Tuning a nanobody against a SpaA-like domain

The target is a SpaA-like prealbumin fold domain-containing protein from Cytophagales, possibly just one domain of it. The site spans several strands and their neighbouring loops.

Target sequence: MSFANFSFTNTDRTDDQIFNTNLKLTVLDEMGNPVEGATIKLYENEEDYNASENHIKEVFKTDKRGRVTIKDLDAEKYFVNVEKGDLNNYMTGNIVGPLENAKLNKANIIIN

Starting nanobody: EVQLVESGGGLVQAGGSLRLSCVASGITISNNFMAWYRQPPGNERDWVATIFGGFTFYADSVKGRFTVSRDNAKNTLYLQMNSLEPEDTATYYCWDQPSEIWGQGTLVTVSS

Numbering runs sequentially along each chain, without an antibody scheme. Every structure and binding effect here, however believable, is computed rather than measured.

At the start, the binder's Phe33 in CDR1 rests against target Leu28, Met31, Gly32 and Ile110. In CDR2, Phe52, Phe55 and Phe57 together cover target Glu30, Thr92, Asn108 and Ile110. The binder's Tyr37, Trp47, Thr50 and Trp95 hold the target loop from Glu30 to Gly32, while its Gln97 reaches target Leu28 and Asn108. Each trial makes swaps in the parent, the best binder so far.

Problem: Is p.Phe57Tyr in CDR2 good or bad for binding?

Solution: Very bad, by prediction. The binder's Phe57 lies against target Glu30, Thr92 and Ile110, while the tyrosine variant cannot be placed reliably. The added hydroxyl may lack room or a hydrogen-bond partner. The parent stays.

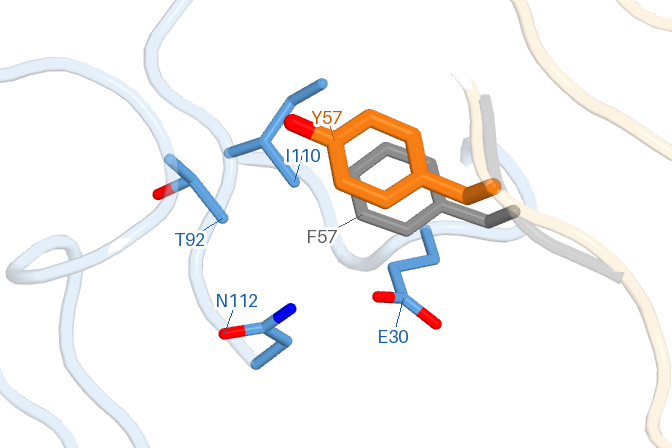
The p.Phe57Tyr swap, with the old side chain gray, the new one orange, and target Glu30, Thr92, Ile110 and Asn112 blue. Only one of the repeated predictions is pictured each time, with dashes for its possible hydrogen bonds; only those that persist from model to model count as bonds in the text.

Problem: What is the binding outcome of p.Asn31Leu, p.Asn32Gln, p.Phe55Leu and p.Trp95Val?

Solution: Predicted binding is greatly impaired. The binder's asparagines have no stable contacts to lose, but its Phe55 and Trp95 meet target Thr92 and Gly32, respectively. Removing those rings might explain why no convincing complex emerges, though no swap is isolated.

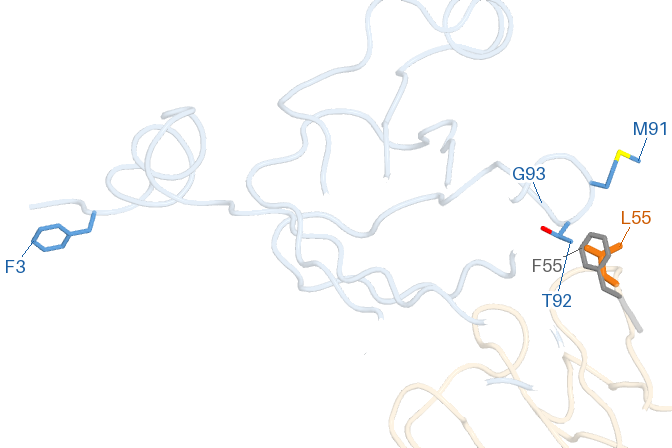
The p.Phe55Leu swap with target Phe3, Met91, Thr92 and Gly93.

Problem: How would binding shift with p.Phe52Leu and p.Gly53Tyr in CDR2?

Solution: It is predicted to strengthen. The binder's Leu52 keeps the packing against target Asn108 and Ile110, and its Tyr53 hydrogen-bonds to the Asn108 backbone, where glycine had no lasting contact. Binder Phe55 also picks up target Gly93. Either swap could be responsible, and both enter the new parent.

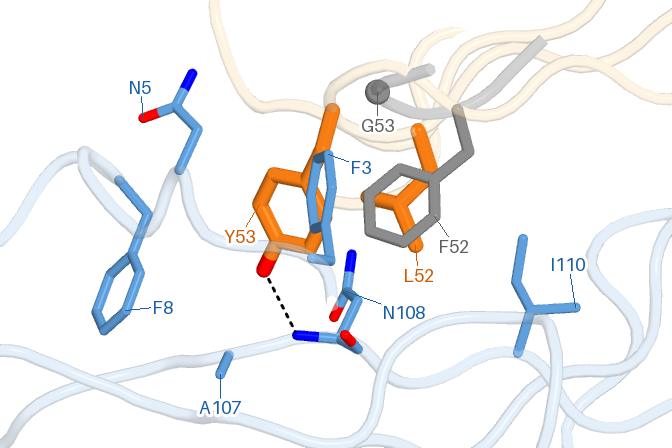
The p.Phe52Leu and p.Gly53Tyr swaps with target Ala107, Asn108 and Ile110.

Problem: Is p.Tyr53His good or bad for binding?

Solution: Very bad in the model, so tyrosine stays. Histidine loses the hydrogen bond to the target's Asn108 backbone and finds no replacement. Its shorter side chain may not reach, though that alone need not explain so large a drop.

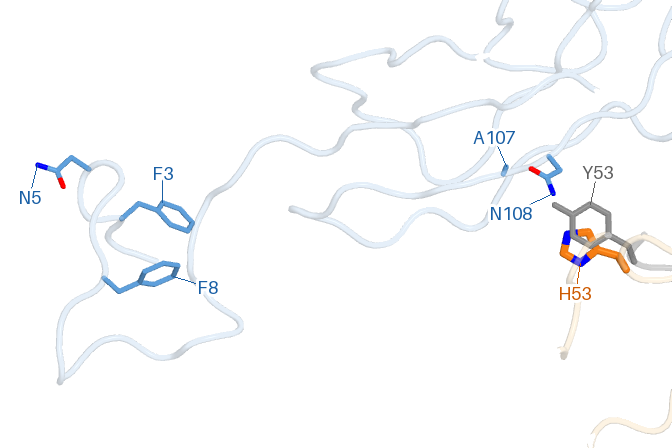
The p.Tyr53His swap with target Phe3, Phe8 and Asn108.

Problem: What does p.Asn31Tyr in CDR1 do to binding?

Solution: Predicted binding is about unchanged. The binder's Asn31 only grazes target Asn5 and Ser7, and tyrosine settles against nothing, so little seems to be at stake. The parent keeps asparagine.

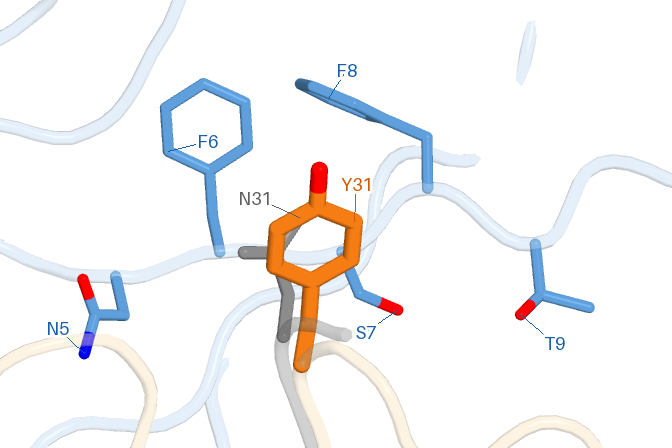
The p.Asn31Tyr swap with target Asn5 through Thr9.

Problem: How would binding shift if CDR1 took on p.Phe33Tyr?

Solution: It is expected to weaken sharply, and no dependable pose is found. The binder's Phe33 sits among target Leu28, Met31, Gly32 and Ile110. Burying a hydroxyl in this greasy patch probably strips it of water without offering anything in return.

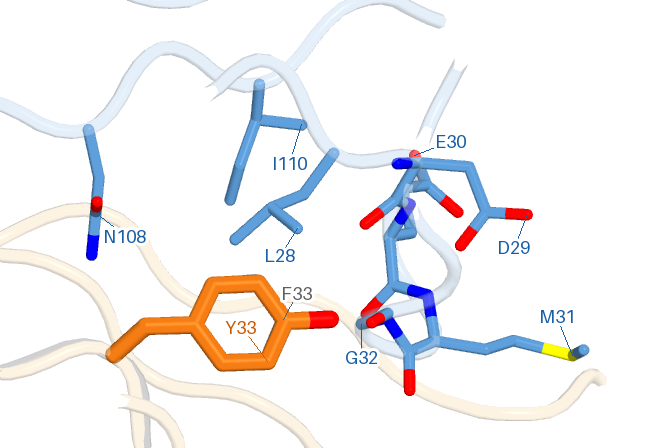
The p.Phe33Tyr variant laid onto the parent's pose, with target Leu28, Met31, Gly32 and Ile110.

Problem: Are p.Phe33Leu, p.Leu52Ile, p.Tyr53Val and p.Phe57Asn good or bad together?

Solution: The prediction is very bad, with the binder's placement uncertain. In the parent, Phe33, Leu52 and Phe57 converge on target Ile110, and Tyr53 bonds to target Asn108. Reshaping them all, while making position 57 polar, may dismantle that cluster.

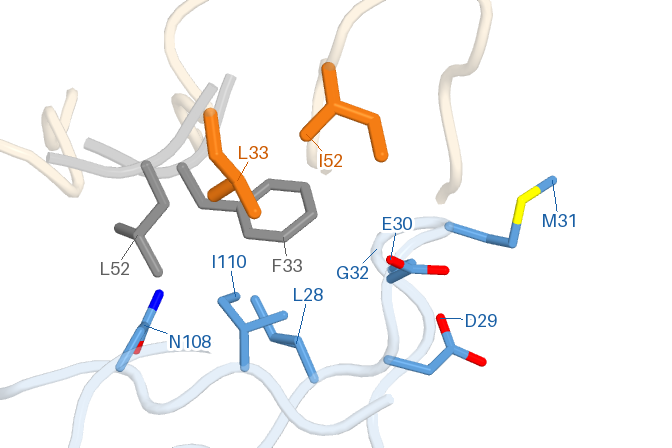
The p.Phe33Leu and p.Leu52Ile swaps with target Leu28, Asn108 and Ile110.

Problem: What is the binding outcome of p.Leu52Ser with p.Phe55Gln?

Solution: Modelled binding is severely impaired. The binder's Ser52 only brushes target Ile110, the pose moves, and its Tyr53 lets go of target Asn108. Binder Gln55 gains a hydrogen bond to the target's Thr92 backbone, apparently a poor trade for phenylalanine's packing against target Phe3, Thr92 and Gly93.

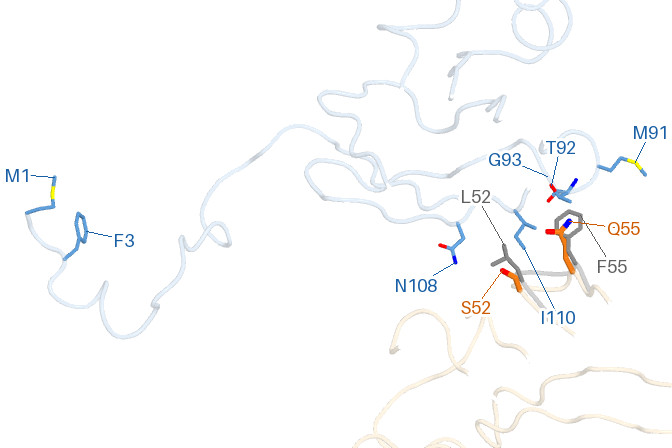
The p.Phe55Gln and p.Leu52Ser swaps with target Thr92, Gly93, Asn108 and Ile110.

Problem: How would binding shift with p.Tyr53Asn?

Solution: It is predicted to hardly move, and the parent keeps tyrosine. Like histidine, asparagine loses the bond to target Asn108 and makes no stable contact. That bond therefore looks dispensable, and the contacts do not explain why histidine fares so much worse.

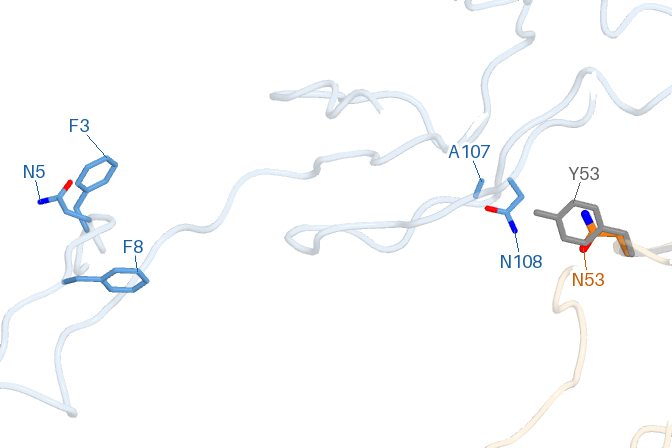
The p.Tyr53Asn swap with target Phe3, Phe8 and Asn108.

Problem: Are p.Asn31Asp and p.Phe55Val good or bad for binding?

Solution: Very bad, as computed. Valine scarcely reaches target Thr92, where phenylalanine also covered Phe3 and Gly93, so it may be too short. Aspartate drops the faint contact with target Asn5 and Ser7, and binder Tyr53 loses its hydrogen bond. Either swap may contribute.

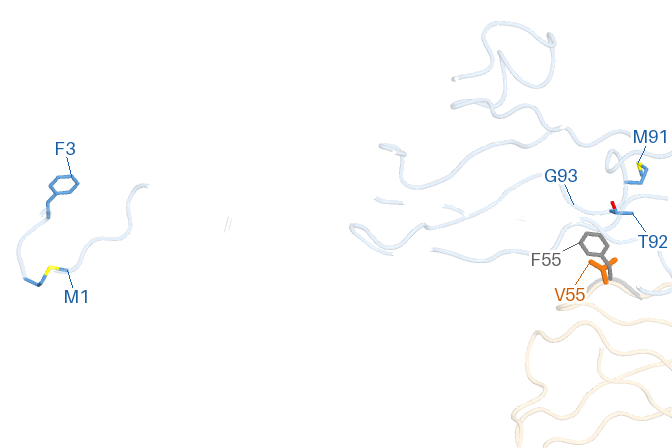
The p.Phe55Val swap with target Phe3, Thr92 and Gly93.

Problem: What do p.Thr28His, p.Asn31Gln, p.Leu52Ile and p.Gly54Phe do to binding?

Solution: Predicted binding is greatly impaired. Binder positions 28 and 54 still hold nothing, Gln31 skims target Phe8, and Ile52 keeps leucine's partners. Binder Tyr53 loses its bond to target Asn108, but that loss is tolerated elsewhere, so the contacts leave this drop unexplained.

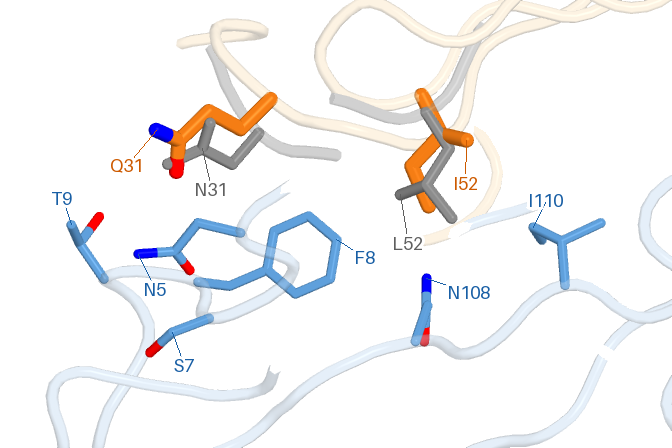
The p.Leu52Ile and p.Asn31Gln swaps with target Phe8, Asn108 and Ile110.

Problem: How would binding shift if CDR3 took on p.Pro98Glu?

Solution: It is expected to strengthen. Proline has no lasting contact, whereas glutamate lightly touches target Lys106. Opposite charges can attract without tight packing, and removing proline may also free the loop. Glu98 joins the parent.

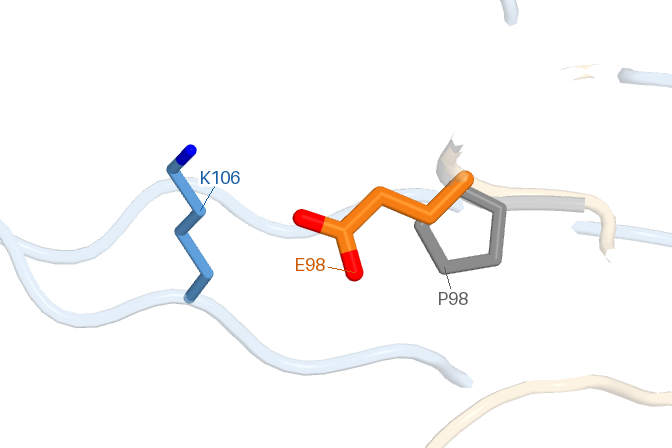
The p.Pro98Glu swap with target Lys106.

Problem: Are p.Thr50Arg, p.Leu52His, p.Tyr53Met and p.Trp95Ser good or bad together?

Solution: Very bad by prediction, with no trustworthy complex. The parent's Thr50 bonds to the target's Glu30 backbone, its Trp95 leans on target Gly32, and its Leu52 and Tyr53 meet target Asn108. Arginine may crowd the target loop while serine leaves a gap, but the effects cannot be separated.

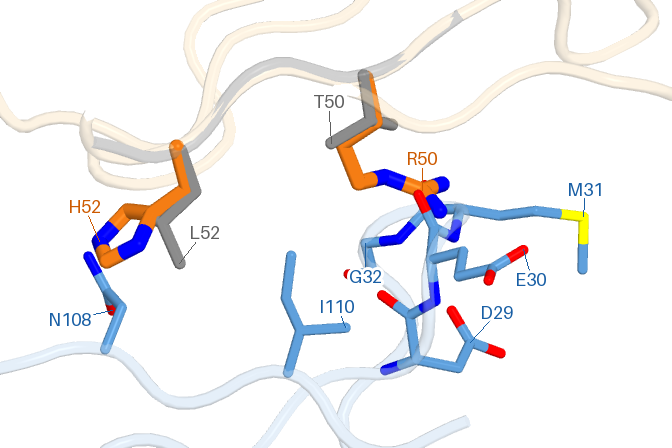
The p.Leu52His and p.Thr50Arg swaps laid onto the parent's pose, with target Glu30, Asn108 and Ile110.

Problem: What is the binding outcome of p.Phe33Ser, p.Leu52Arg, p.Tyr53Trp and p.Phe55Glu?

Solution: Computed binding is severely impaired, and the binder finds no clear seat. The parent's Phe33, Leu52 and Phe55 supply nonpolar packing around target Leu28, Ile110 and Thr92. Polar and charged replacements probably suit that surface poorly, and tryptophan's share is unknown.

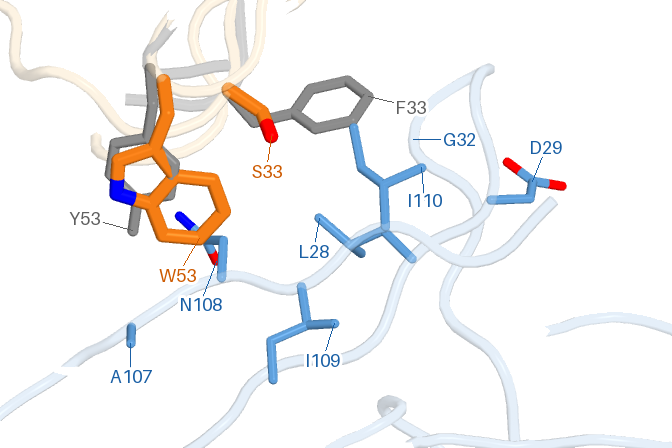
The p.Phe33Ser and p.Tyr53Trp swaps laid onto the parent's pose, with target Leu28, Asn108 and Ile110.

Problem: How would binding shift with p.Phe33Tyr, p.Leu52Val, p.Phe57Lys and p.Trp95Asn?

Solution: It is predicted to weaken greatly, with no reliable placement. Tyrosine at binder position 33 already fares badly alone, and the other swaps likely thin the packing against target Ile110, Thr92 and Gly32.

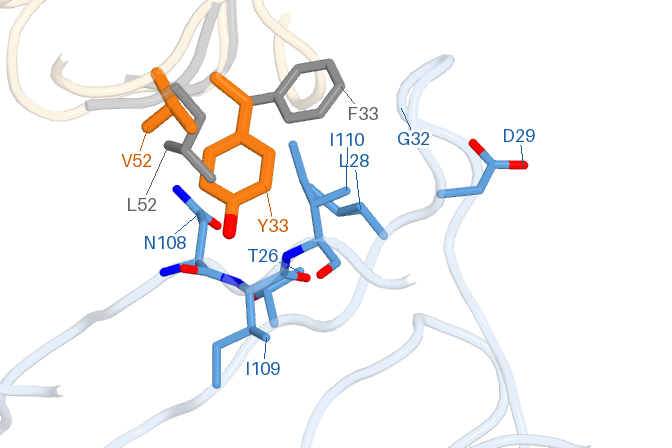
The p.Phe33Tyr and p.Leu52Val swaps laid onto the parent's pose, with target Leu28, Gly32 and Ile110.

Problem: Are p.Phe55Tyr and p.Glu98Leu good or bad for binding?

Solution: Bad in the model, so the parent stands. Tyrosine keeps the contacts with target Thr92 and Gly93, while leucine loses the touch on target Lys106. The missing negative charge is a plausible cause, though the new hydroxyl could also matter.

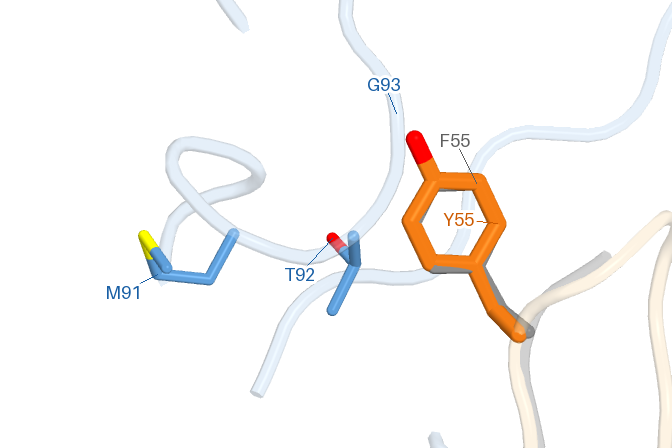
The p.Phe55Tyr swap with target Met91, Thr92 and Gly93.

Problem: What do p.Phe33Leu, p.Gly54Glu, p.Phe55Leu and p.Ser99Asn do to binding?

Solution: Predicted binding improves, and all four swaps are kept. The binder's Leu33 retains target Leu28, Gly32 and Ile110 but gives up Glu30 and Met31. Binder Leu55 keeps target Thr92 but not Gly93, and binder Glu54 and Asn99 make no stable contact.

The gains appear elsewhere. The binder's Asn31 makes a backbone hydrogen bond to target Asn108, its Tyr53 packs against that same residue, and its Glu98 forms a salt bridge with target Arg67. The smaller leucines may let the loops settle differently, though no swap can take sole credit. Both leucines also appear in rejected combinations, so a poor group result does not rule out each member.

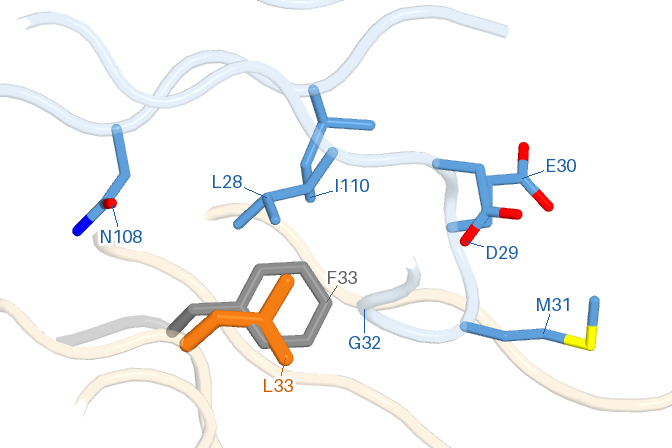
The p.Phe33Leu swap with target Leu28, Gly32 and Ile110.

This variant is the overall best, with a confidently modelled interface and predicted binding far better than the start. It carries p.Phe33Leu, p.Phe52Leu, p.Gly53Tyr, p.Gly54Glu, p.Phe55Leu, p.Pro98Glu and p.Ser99Asn.

Final nanobody: EVQLVESGGGLVQAGGSLRLSCVASGITISNNLMAWYRQPPGNERDWVATILYELTFYADSVKGRFTVSRDNAKNTLYLQMNSLEPEDTATYYCWDQENEIWGQGTLVTVSS

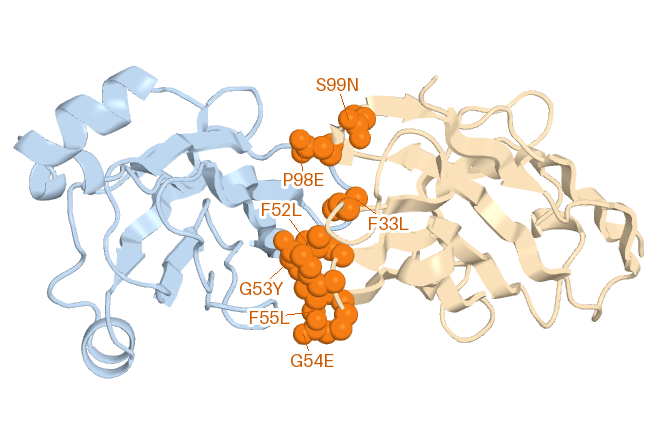
The whole final complex, with the target pale blue, the binder pale orange, and side chains that differ from the start as orange spheres.

The predictions favor a nonpolar core over target Leu28, Ile110 and Thr92, made of leucines at binder positions 33, 52 and 55 and phenylalanine at 57. Beside it, the binder's Tyr37 and Thr50 hydrogen-bond to the backbone of the target's Glu30 to Gly32 loop, while its Trp47, Trp95 and Gln97 pack against that loop, although none of these is tested alone.

Around the core, they favor acidic CDR3 residues, with binder Glu98 and Glu100 pairing with target Arg67 and Arg65 in the final model. Binder position 53 accepts tyrosine, which engages target Asn108, or asparagine, but fares poorly with histidine. The clearest thing to avoid is a tyrosine hydroxyl at binder position 33 or 57. Combinations that put small polar or charged side chains in the core, or shrink the binder's Trp95, are also predicted to bind much worse.